# Side-chain swaps in a nanobody against a DUF5069 protein

The nanobody covered a largely helical surface, with adjoining loops, on a DUF5069 domain-containing protein from Verrucomicrobiota. Structures and effects on binding alike were computed by a predictive model rather than measured.

Target: MPSVPGLRSAREKVGRLVYFGRMLDKVRLHARGLLPPDFVTNLGYGVPRSLDGRCCTFLGVRYEALVARVLQGGSDEEILAWAHANGTPRSDADCELFNAFMSKRGWRDDGSETLRRRIVEFGLTGKPIDTYFDLFDYDEGRAS

Starting nanobody: EVQLVESGGGLVQAGGSLRLSCVASGITISSHLMAWYRQPPGNERDWVATIAREGTYYADSVKGRFTVSRDNAKNTLYLQMNSLEPEDTATYYCWDFFGNIWGQGTLVTVSS

A model of the two together, with the target as the first chain:
């Protein structure tokens, strides 16, 4: 799949959190009609085990409230500050655990079988993909 | 087929009020994240208001003057616009977030 301009790597941090910035990018791109259809089905709405959903659960905010806040505009840091103020306070240690879980999702866990199917479906058989973050990087052209 | 159709636009004097409607067909919007946008003449679409399951949100420029609401029985989204100013002149669109469906728009003109 070709790269999606404006969609950052899931590994990039906002504050101390991986993935959060990518979640915001998906909302912004979708509002502009620029998010490819395959990504729309992965928006956190109605999919409780999605990475969007896990990120929102960690922050203690509902996905719909986050979307509404993103649509208002503002920087990533302003939106993260909003999430902390309106959700669950999280320590640096909490963020380290969250980052470790998210970064390793799909490696020797209950997501691994699905990840293996996705690798084949995306035509990426043979690539060194161990996690969903790896899968995103190969699928979106950040890795080859 | 899925459609969003806006209505209720028109010419109004500054200080006046209008209520816009957005009727959905082909989808049920009762729990959807929905938004109003507006496009002033010669400008890009600007976000106006959002309604979600848990609440409503507004652009700073309209806060306190505009109210978004929804009637689930009529499958209709509303925008109540009070204390209108000439700067509110625009074509107003409704938008369904998950379906990525836009209406055709309704023109609001606010004269001084």
């Amino acid at each position: 799949m070709p790269s999606v301009p404006g969609l950052r790597s899931a590994r990039e941090k906002v504050g101390r959190l991986v993935y959060f910035g990518r979640m915001l990018d998906k909302v912004r791109l979708h509002a502009r009609g620029l998010l490819p259809p395959d990504f729309v089905t992965n928006l956190g709405y109605g999919v409780p085990r999605s990475l969007d959903g896990r990120c929102c659960t960690f922050l203690g905010v509902r996905y719909e409230a986050l979307v509404a806040r993103v649509l208002q505009g503002g920087s990533d840091e302003e939106i993260l500050a909003w999430a902390h103020a309106n959700g669950t306070p999280r320590s640096d240690a909490d963020c380290e655990l969250f980052n470790a879980f998210m970064s390793k999702r799909g490696w020797r866990d209950d997501g691994s079988e699905t990840l293996r199917r996705r690798i084949v479906e995306f035509g990426l058989t043979g690539k060194p993909i161990d996690t969903y973050f790896d899968l995103f990087d190969y699928d979106e052209g950040r890795a080859s | 087929e899925v459609q969003l159709v806006e209505s209720g636009g028109g010419l109004v004097q500054a200080g006046g009020s209008l209520r816009l409607s957005c009727v959905a067909s082909g989808i049920t919007i009762s729990s959807h994240l929905m938004a109003w946008y507006r496009q002033p003449p010669g400008n890009e679409r600007d976000w106006v208001a959002t309604i979600a399951r848990e609440g409503t949100y507004y652009a700073d420029s309209v806060k306190g003057r505009f109210t978004v609401s929804r009637d689930n029985a009529k499958n209709t989204l509303y925008l109540q616009m009070n204390s209108l100013e000439p700067e509110d002149t625009a074509t107003y669109y409704c938008w369904d977030f998950f379906g990525n469906i836009w209406g055709q728009g309704t023109l609001v003109t606010v004269s001084s």

Numbering is sequential along each chain, not by an antibody scheme. The target offered a helical stretch from Y63 to Q72, preceded by R62, along with helix residues H30 and A31 and loop residues L43 and Y45. Each step was compared with the baseline, the best design up to that point. Swapped positions all belong to the binder.

## R to K at position 53

R53 in CDR2 formed a hydrogen bond with target Y45 and a salt bridge with E64, but lay near the like-charged R62. With lysine, predicted affinity rose, and this design became the baseline. K53 held no steady contact, while binder Y57 gained one with target A65. Relief of repulsion from R62 may have outweighed the lost bonds.

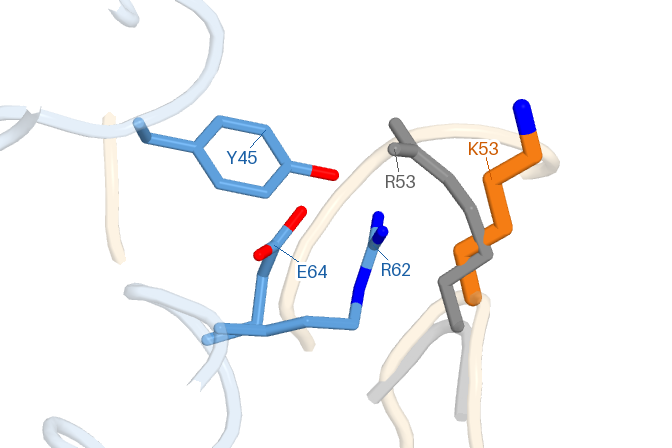
R to K at position 53 near target Y45, R62 and E64, with the old side chain gray, the new one orange and target residues blue. The close-ups each come from a single predicted structure, whose polar contacts are dashed; the text goes by what most predictions agree on, which may be fewer bonds.

## S to D at position 31, L to N at position 33 and F to I at position 98

In CDR1, the backbone of S31 hydrogen-bonded to target Y45, and L33 rested against E64 and V67. F98 in CDR3 only grazed target H30 and V40. Together the swaps were predicted to be very harmful and were dropped. The model could not place the binder reliably. Losing the nonpolar L33 may have contributed, but no swap was tested alone.

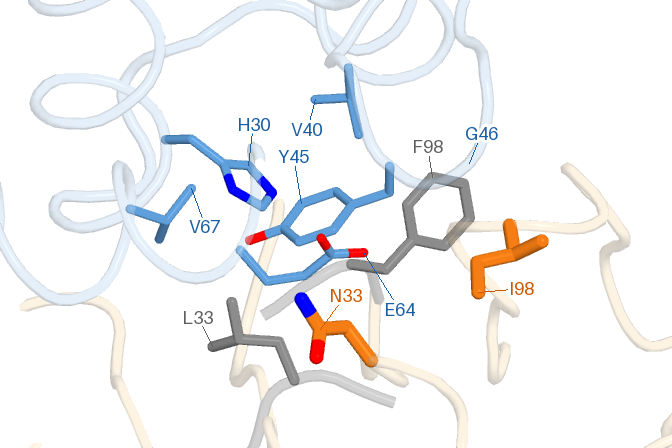
L to N at position 33 and F to I at position 98, with target H30, V40, Y45, E64 and V67.

## N to S at position 100

N100 in CDR3 lay against target H30. Serine was expected to hurt, so asparagine stayed. S100 merely brushed H30 and V40, suggesting that it was too short to maintain the contact.

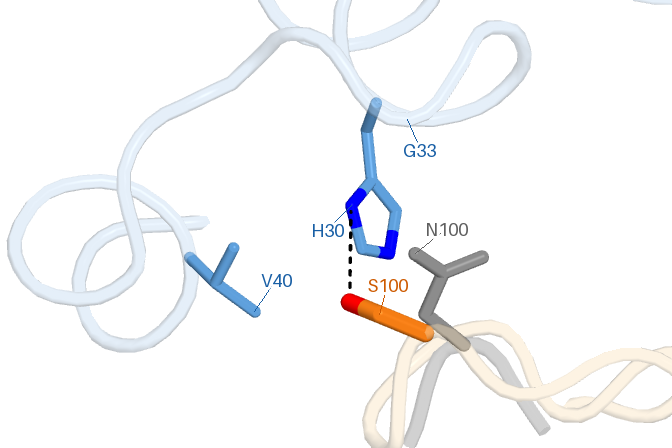
N to S at position 100, with target H30, G33 and V40.

## F to L at position 98

F98 still had only marginal contact with target H30 and V40. Leucine was predicted to stabilize the complex substantially and entered the baseline. L98 settled against target L43. Elsewhere, binder L33 and A52 gained contact with target Y45, and W47 with A68, while binder T50, E54 and W95 lost their packing against A68, R62 and L71, respectively. The smaller aliphatic side chain probably fitted beside L43 better than a ring, letting the nanobody reseat.

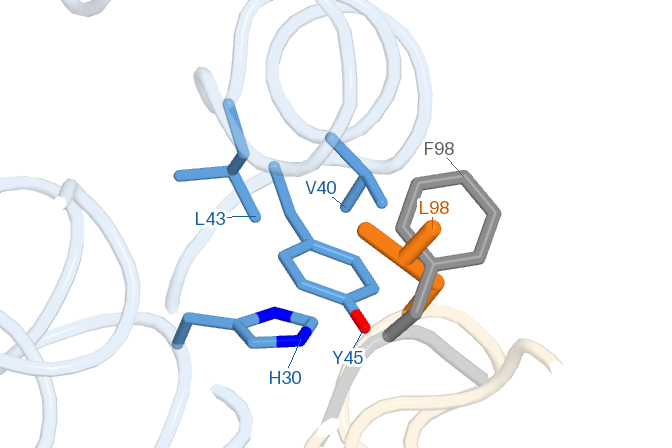
F to L at position 98, with target H30, V40, L43 and Y45.

## L to Y at position 98

L98 now sat against target L43. Predicted affinity fell sharply with tyrosine, and leucine was retained. Y98 left L43, leaned on Y45 and hydrogen-bonded to E64. Like phenylalanine, it seemed poorly shaped for the space by L43, and the new bond evidently did not compensate.

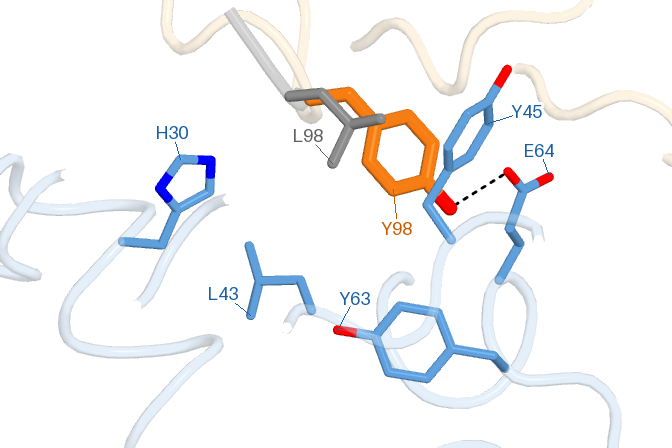
L to Y at position 98, with target H30, L43, Y45, Y63 and E64.

## E to G at position 54

E54 in CDR2 formed a salt bridge with target R62. Glycine was predicted to be harmless but brought no gain, so the baseline stood. G54 was only just within reach of R62 and E64. The bridge apparently contributed little, as is common where water competes for the charges.

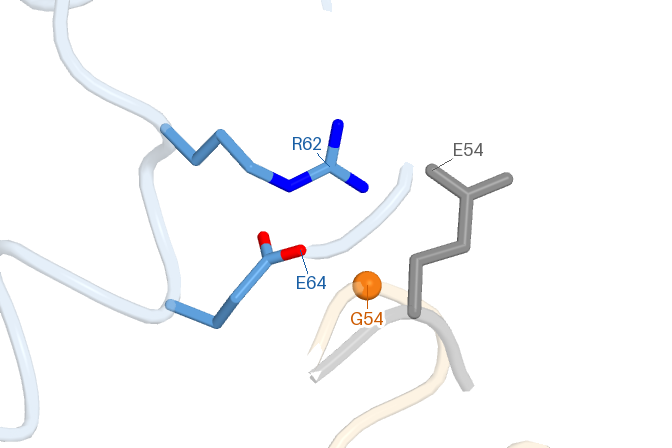
E to G at position 54, with target R62 and E64.

## Y to L at position 58

Y58 in CDR2 had only faint contact with target Q72. Leucine left predicted affinity about unchanged and was not adopted. L58 was equally peripheral, which probably explained the tolerance. Binder E54 and D60 gained packing against target R62 and Q72, respectively, while the S31 backbone bond to Y45 disappeared.

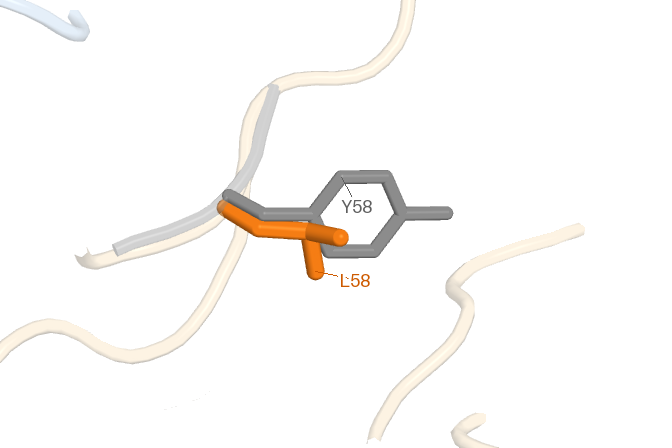
Y to L at position 58, with no target residue close enough to be drawn.

## A to I at position 59

A59 in CDR2 also skimmed target Q72. Predicted affinity decreased with isoleucine, and the swap was discarded. I59 made no consistent contact with the target, and the contacts offered no clear explanation for the decline.

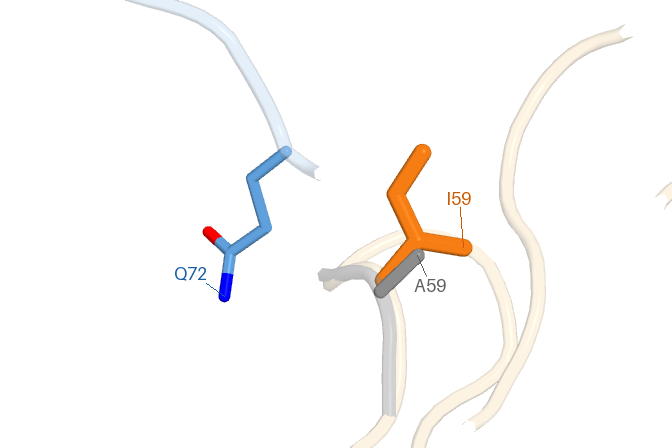
A to I at position 59, with target Q72.

## F to L at position 97

F97 in CDR3 nestled among target H30, L43, Y63 and V67, and its backbone hydrogen-bonded to H30. Leucine was predicted to destabilize the complex severely, so phenylalanine remained. No reliable binding arrangement emerged. Hydrophobicity alone seemed insufficient for this pocket, which may have needed a broad, flat ring.

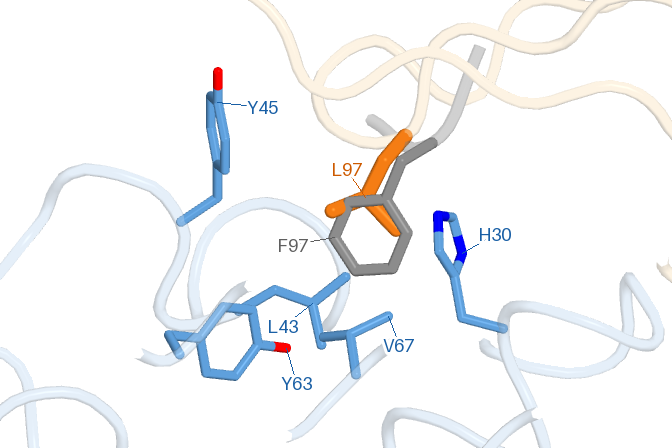
F to L at position 97, with target H30, L43, Y45, Y63 and V67.

## L to M at position 33, A to G at position 52 and E to D at position 54

L33 and A52, the latter in CDR2, both lay against target Y45 and E64, while E54 paired with R62. The combination was predicted to be harmless, with no advantage over the baseline, and was set aside.

M33 extended its contacts to target Y63 and V67, and G52 kept only light contact. D54 rested against R62 but also approached the like-charged E64. The backbones of binder K53, D54 and G55 hydrogen-bonded to E64, as did Y57, while S31 lost its bond to Y45. Gains and losses may have cancelled.

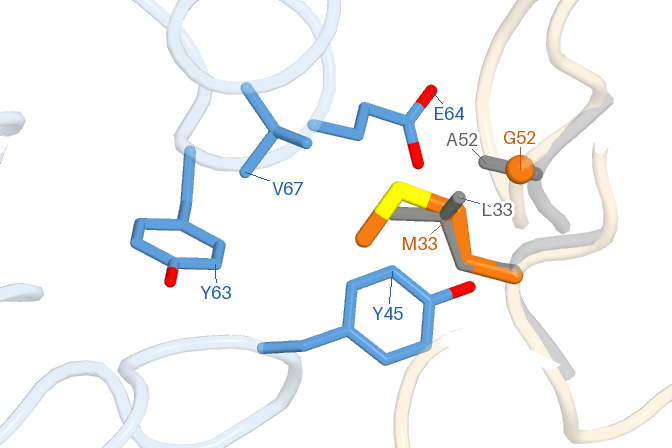
L to M at position 33 and A to G at position 52, with target Y45, Y63, E64 and V67.

## L to I at position 33

L33 contacted target Y45 and E64. Its isomer isoleucine was expected to hurt considerably and was rejected. I33 kept those contacts and added V67, but the surroundings shifted. Binder A52 and the K53 backbone lost Y45, W47 lost A68, and T50 and W95 returned to A68 and L71, partly reversing the rearrangement that had accompanied L98. Branching next to the backbone, which leucine and methionine lack, may have disturbed the fit.

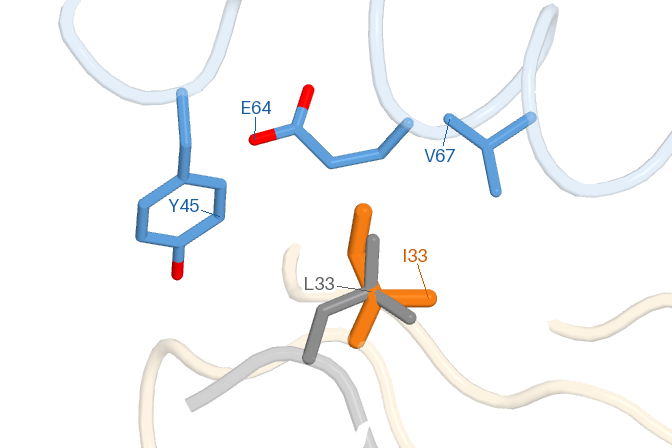
L to I at position 33, with target Y45, E64 and V67.

## Y to T at position 57

Y57 in CDR2 lay across target E64, A65 and A68. With threonine, predicted affinity fell steeply, and the baseline was kept. T57 hardly reached A68 and Q72. Binder A52 lost Y45 and E64, and T50 replaced W47 against A68. The small alanines of this helix probably left a flat surface that a ring could cover and a short side chain could not.

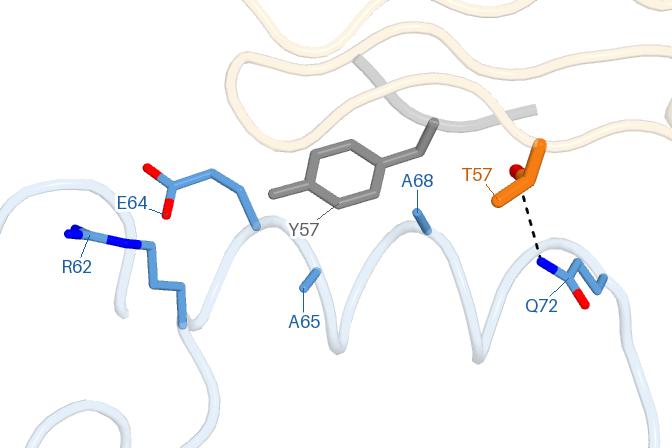
Y to T at position 57, with target R62, E64, A65, A68 and Q72.

## F to K at position 97

F97 occupied the pocket lined by target H30, L43, Y63 and V67. Lysine was predicted to be highly harmful and was not carried forward. As with leucine, the model found no convincing placement. Besides removing the ring, the swap would have put a charge in mostly nonpolar surroundings.

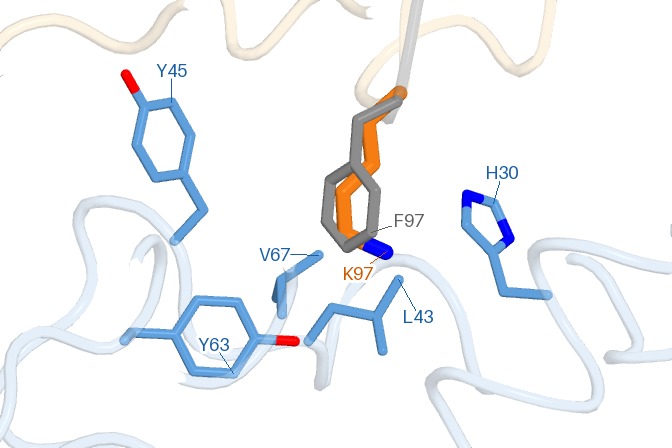
F to K at position 97, laid onto the earlier design's pose, with target H30, L43, Y45, Y63 and V67.

## N to L at position 100

N100 leaned on target H30. Leucine produced a large decrease in predicted affinity, so asparagine again stayed. L100 still contacted H30 and the L33 backbone gained a bond to target Y45, but binder A52 and K53 lost Y45, and W47 lost A68. Taken with serine, this suggested that both the size and the polarity of asparagine mattered, although the local contacts did not show why.

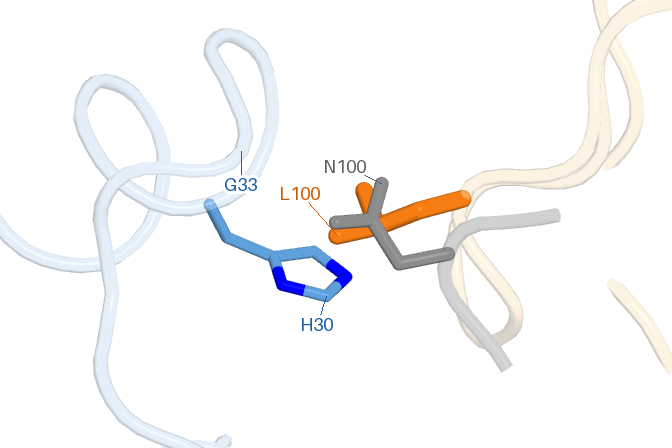
N to L at position 100, with target H30 and G33.

## Y to S at position 57

Y57 spanned target E64, A65 and A68. Serine was predicted to destabilize the complex strongly, and tyrosine was retained. S57 only brushed A68 and Q72, and binder A52 and W47 lost the same contacts as with threonine. A hydroxyl on a short side chain apparently could not replace the ring.

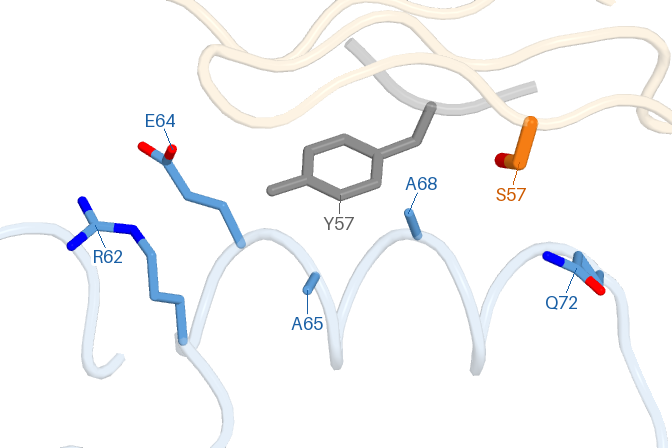
Y to S at position 57, with target R62, E64, A65, A68 and Q72.

## A to M at position 52

A52 sat against target Y45 and E64. Methionine was expected to hurt badly and was discarded. The model gave no dependable complex, probably because a space that accepted alanine or glycine had no room for a long side chain.

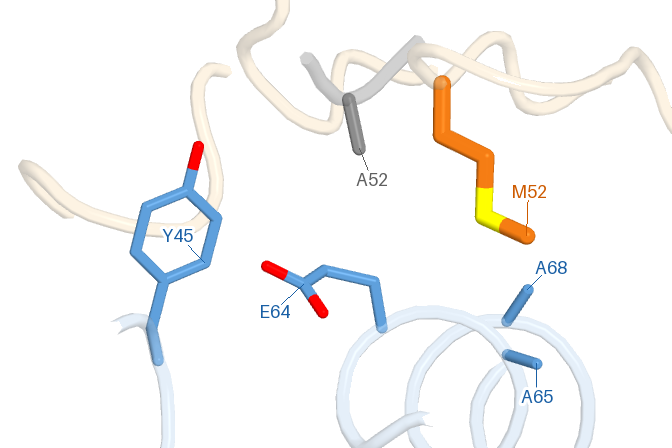
A to M at position 52, with target Y45, E64, A65 and A68.

## H to R at position 32, A to G at position 52 and E to D at position 54

H32 in CDR1 grazed target Y45, A52 lay against Y45 and E64, and E54 formed its salt bridge with R62. Predicted affinity increased, and all three swaps joined the baseline.

R32 remained marginal to Y45, and G52 made only light contact. D54 rested against R62, close to the like-charged E64. Hydrogen bonds to target E64 again formed from Y57 and the backbones of K53, D54 and G55, suggesting that the shared CDR2 swaps let the loop close around this carboxylate. Unlike the earlier combination, this design carried R32, kept L33 and preserved the S31 bond to Y45. No single swap could be credited.

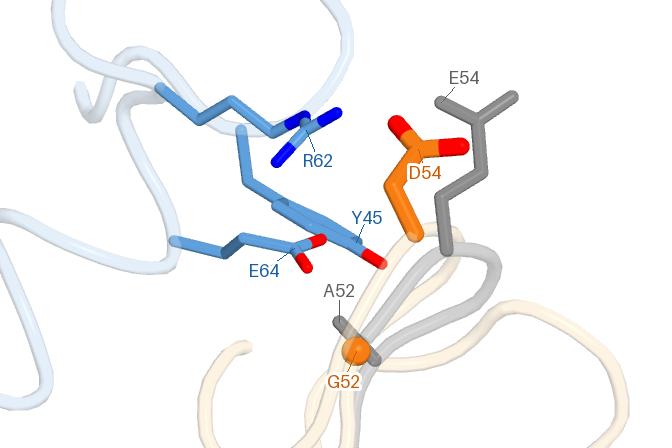
E to D at position 54 and A to G at position 52, with target Y45, R62 and E64.

## The resulting design and what the predictions favored

That design was the best overall, with a confidently modelled interface and a predicted affinity far above that of the start. It carried R32, G52, K53, D54 and L98.

Final nanobody: EVQLVESGGGLVQAGGSLRLSCVASGITISSRLMAWYRQPPGNERDWVATIGKDGTYYADSVKGRFTVSRDNAKNTLYLQMNSLEPEDTATYYCWDFLGNIWGQGTLVTVSS

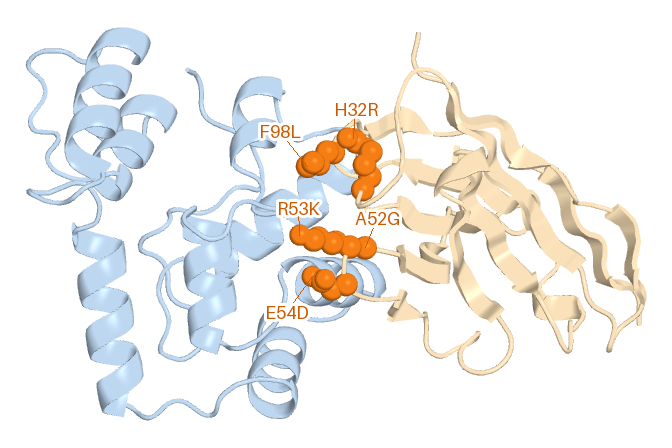
The whole final complex, with the target pale blue, the binder pale orange and side chains that differ from the start as orange spheres.

The predictions favored aromatic rings at two binder positions: F97 in the pocket of target H30, L43, Y63 and V67, and Y57 across E64, A65 and A68. They preferred leucine at 98 beside target L43 and Y45, leucine at 33 against Y45, E64 and V67, and asparagine at 100 against H30. Binder W47 covered target A68, L71 and Q72, and W95 covered H30 and A31, though neither was varied.

In CDR2, the model favored a very small residue at 52 and lysine over arginine at 53, and the best design offered backbone hydrogen bonds to target E64. The salt bridge from position 54 and the tyrosine at 58 appeared dispensable. The predictions argued against leucine or lysine at 97, short polar side chains at 57, aromatic rings at 98, isoleucine at 33 or 59, serine or leucine at 100, and bulk at 52.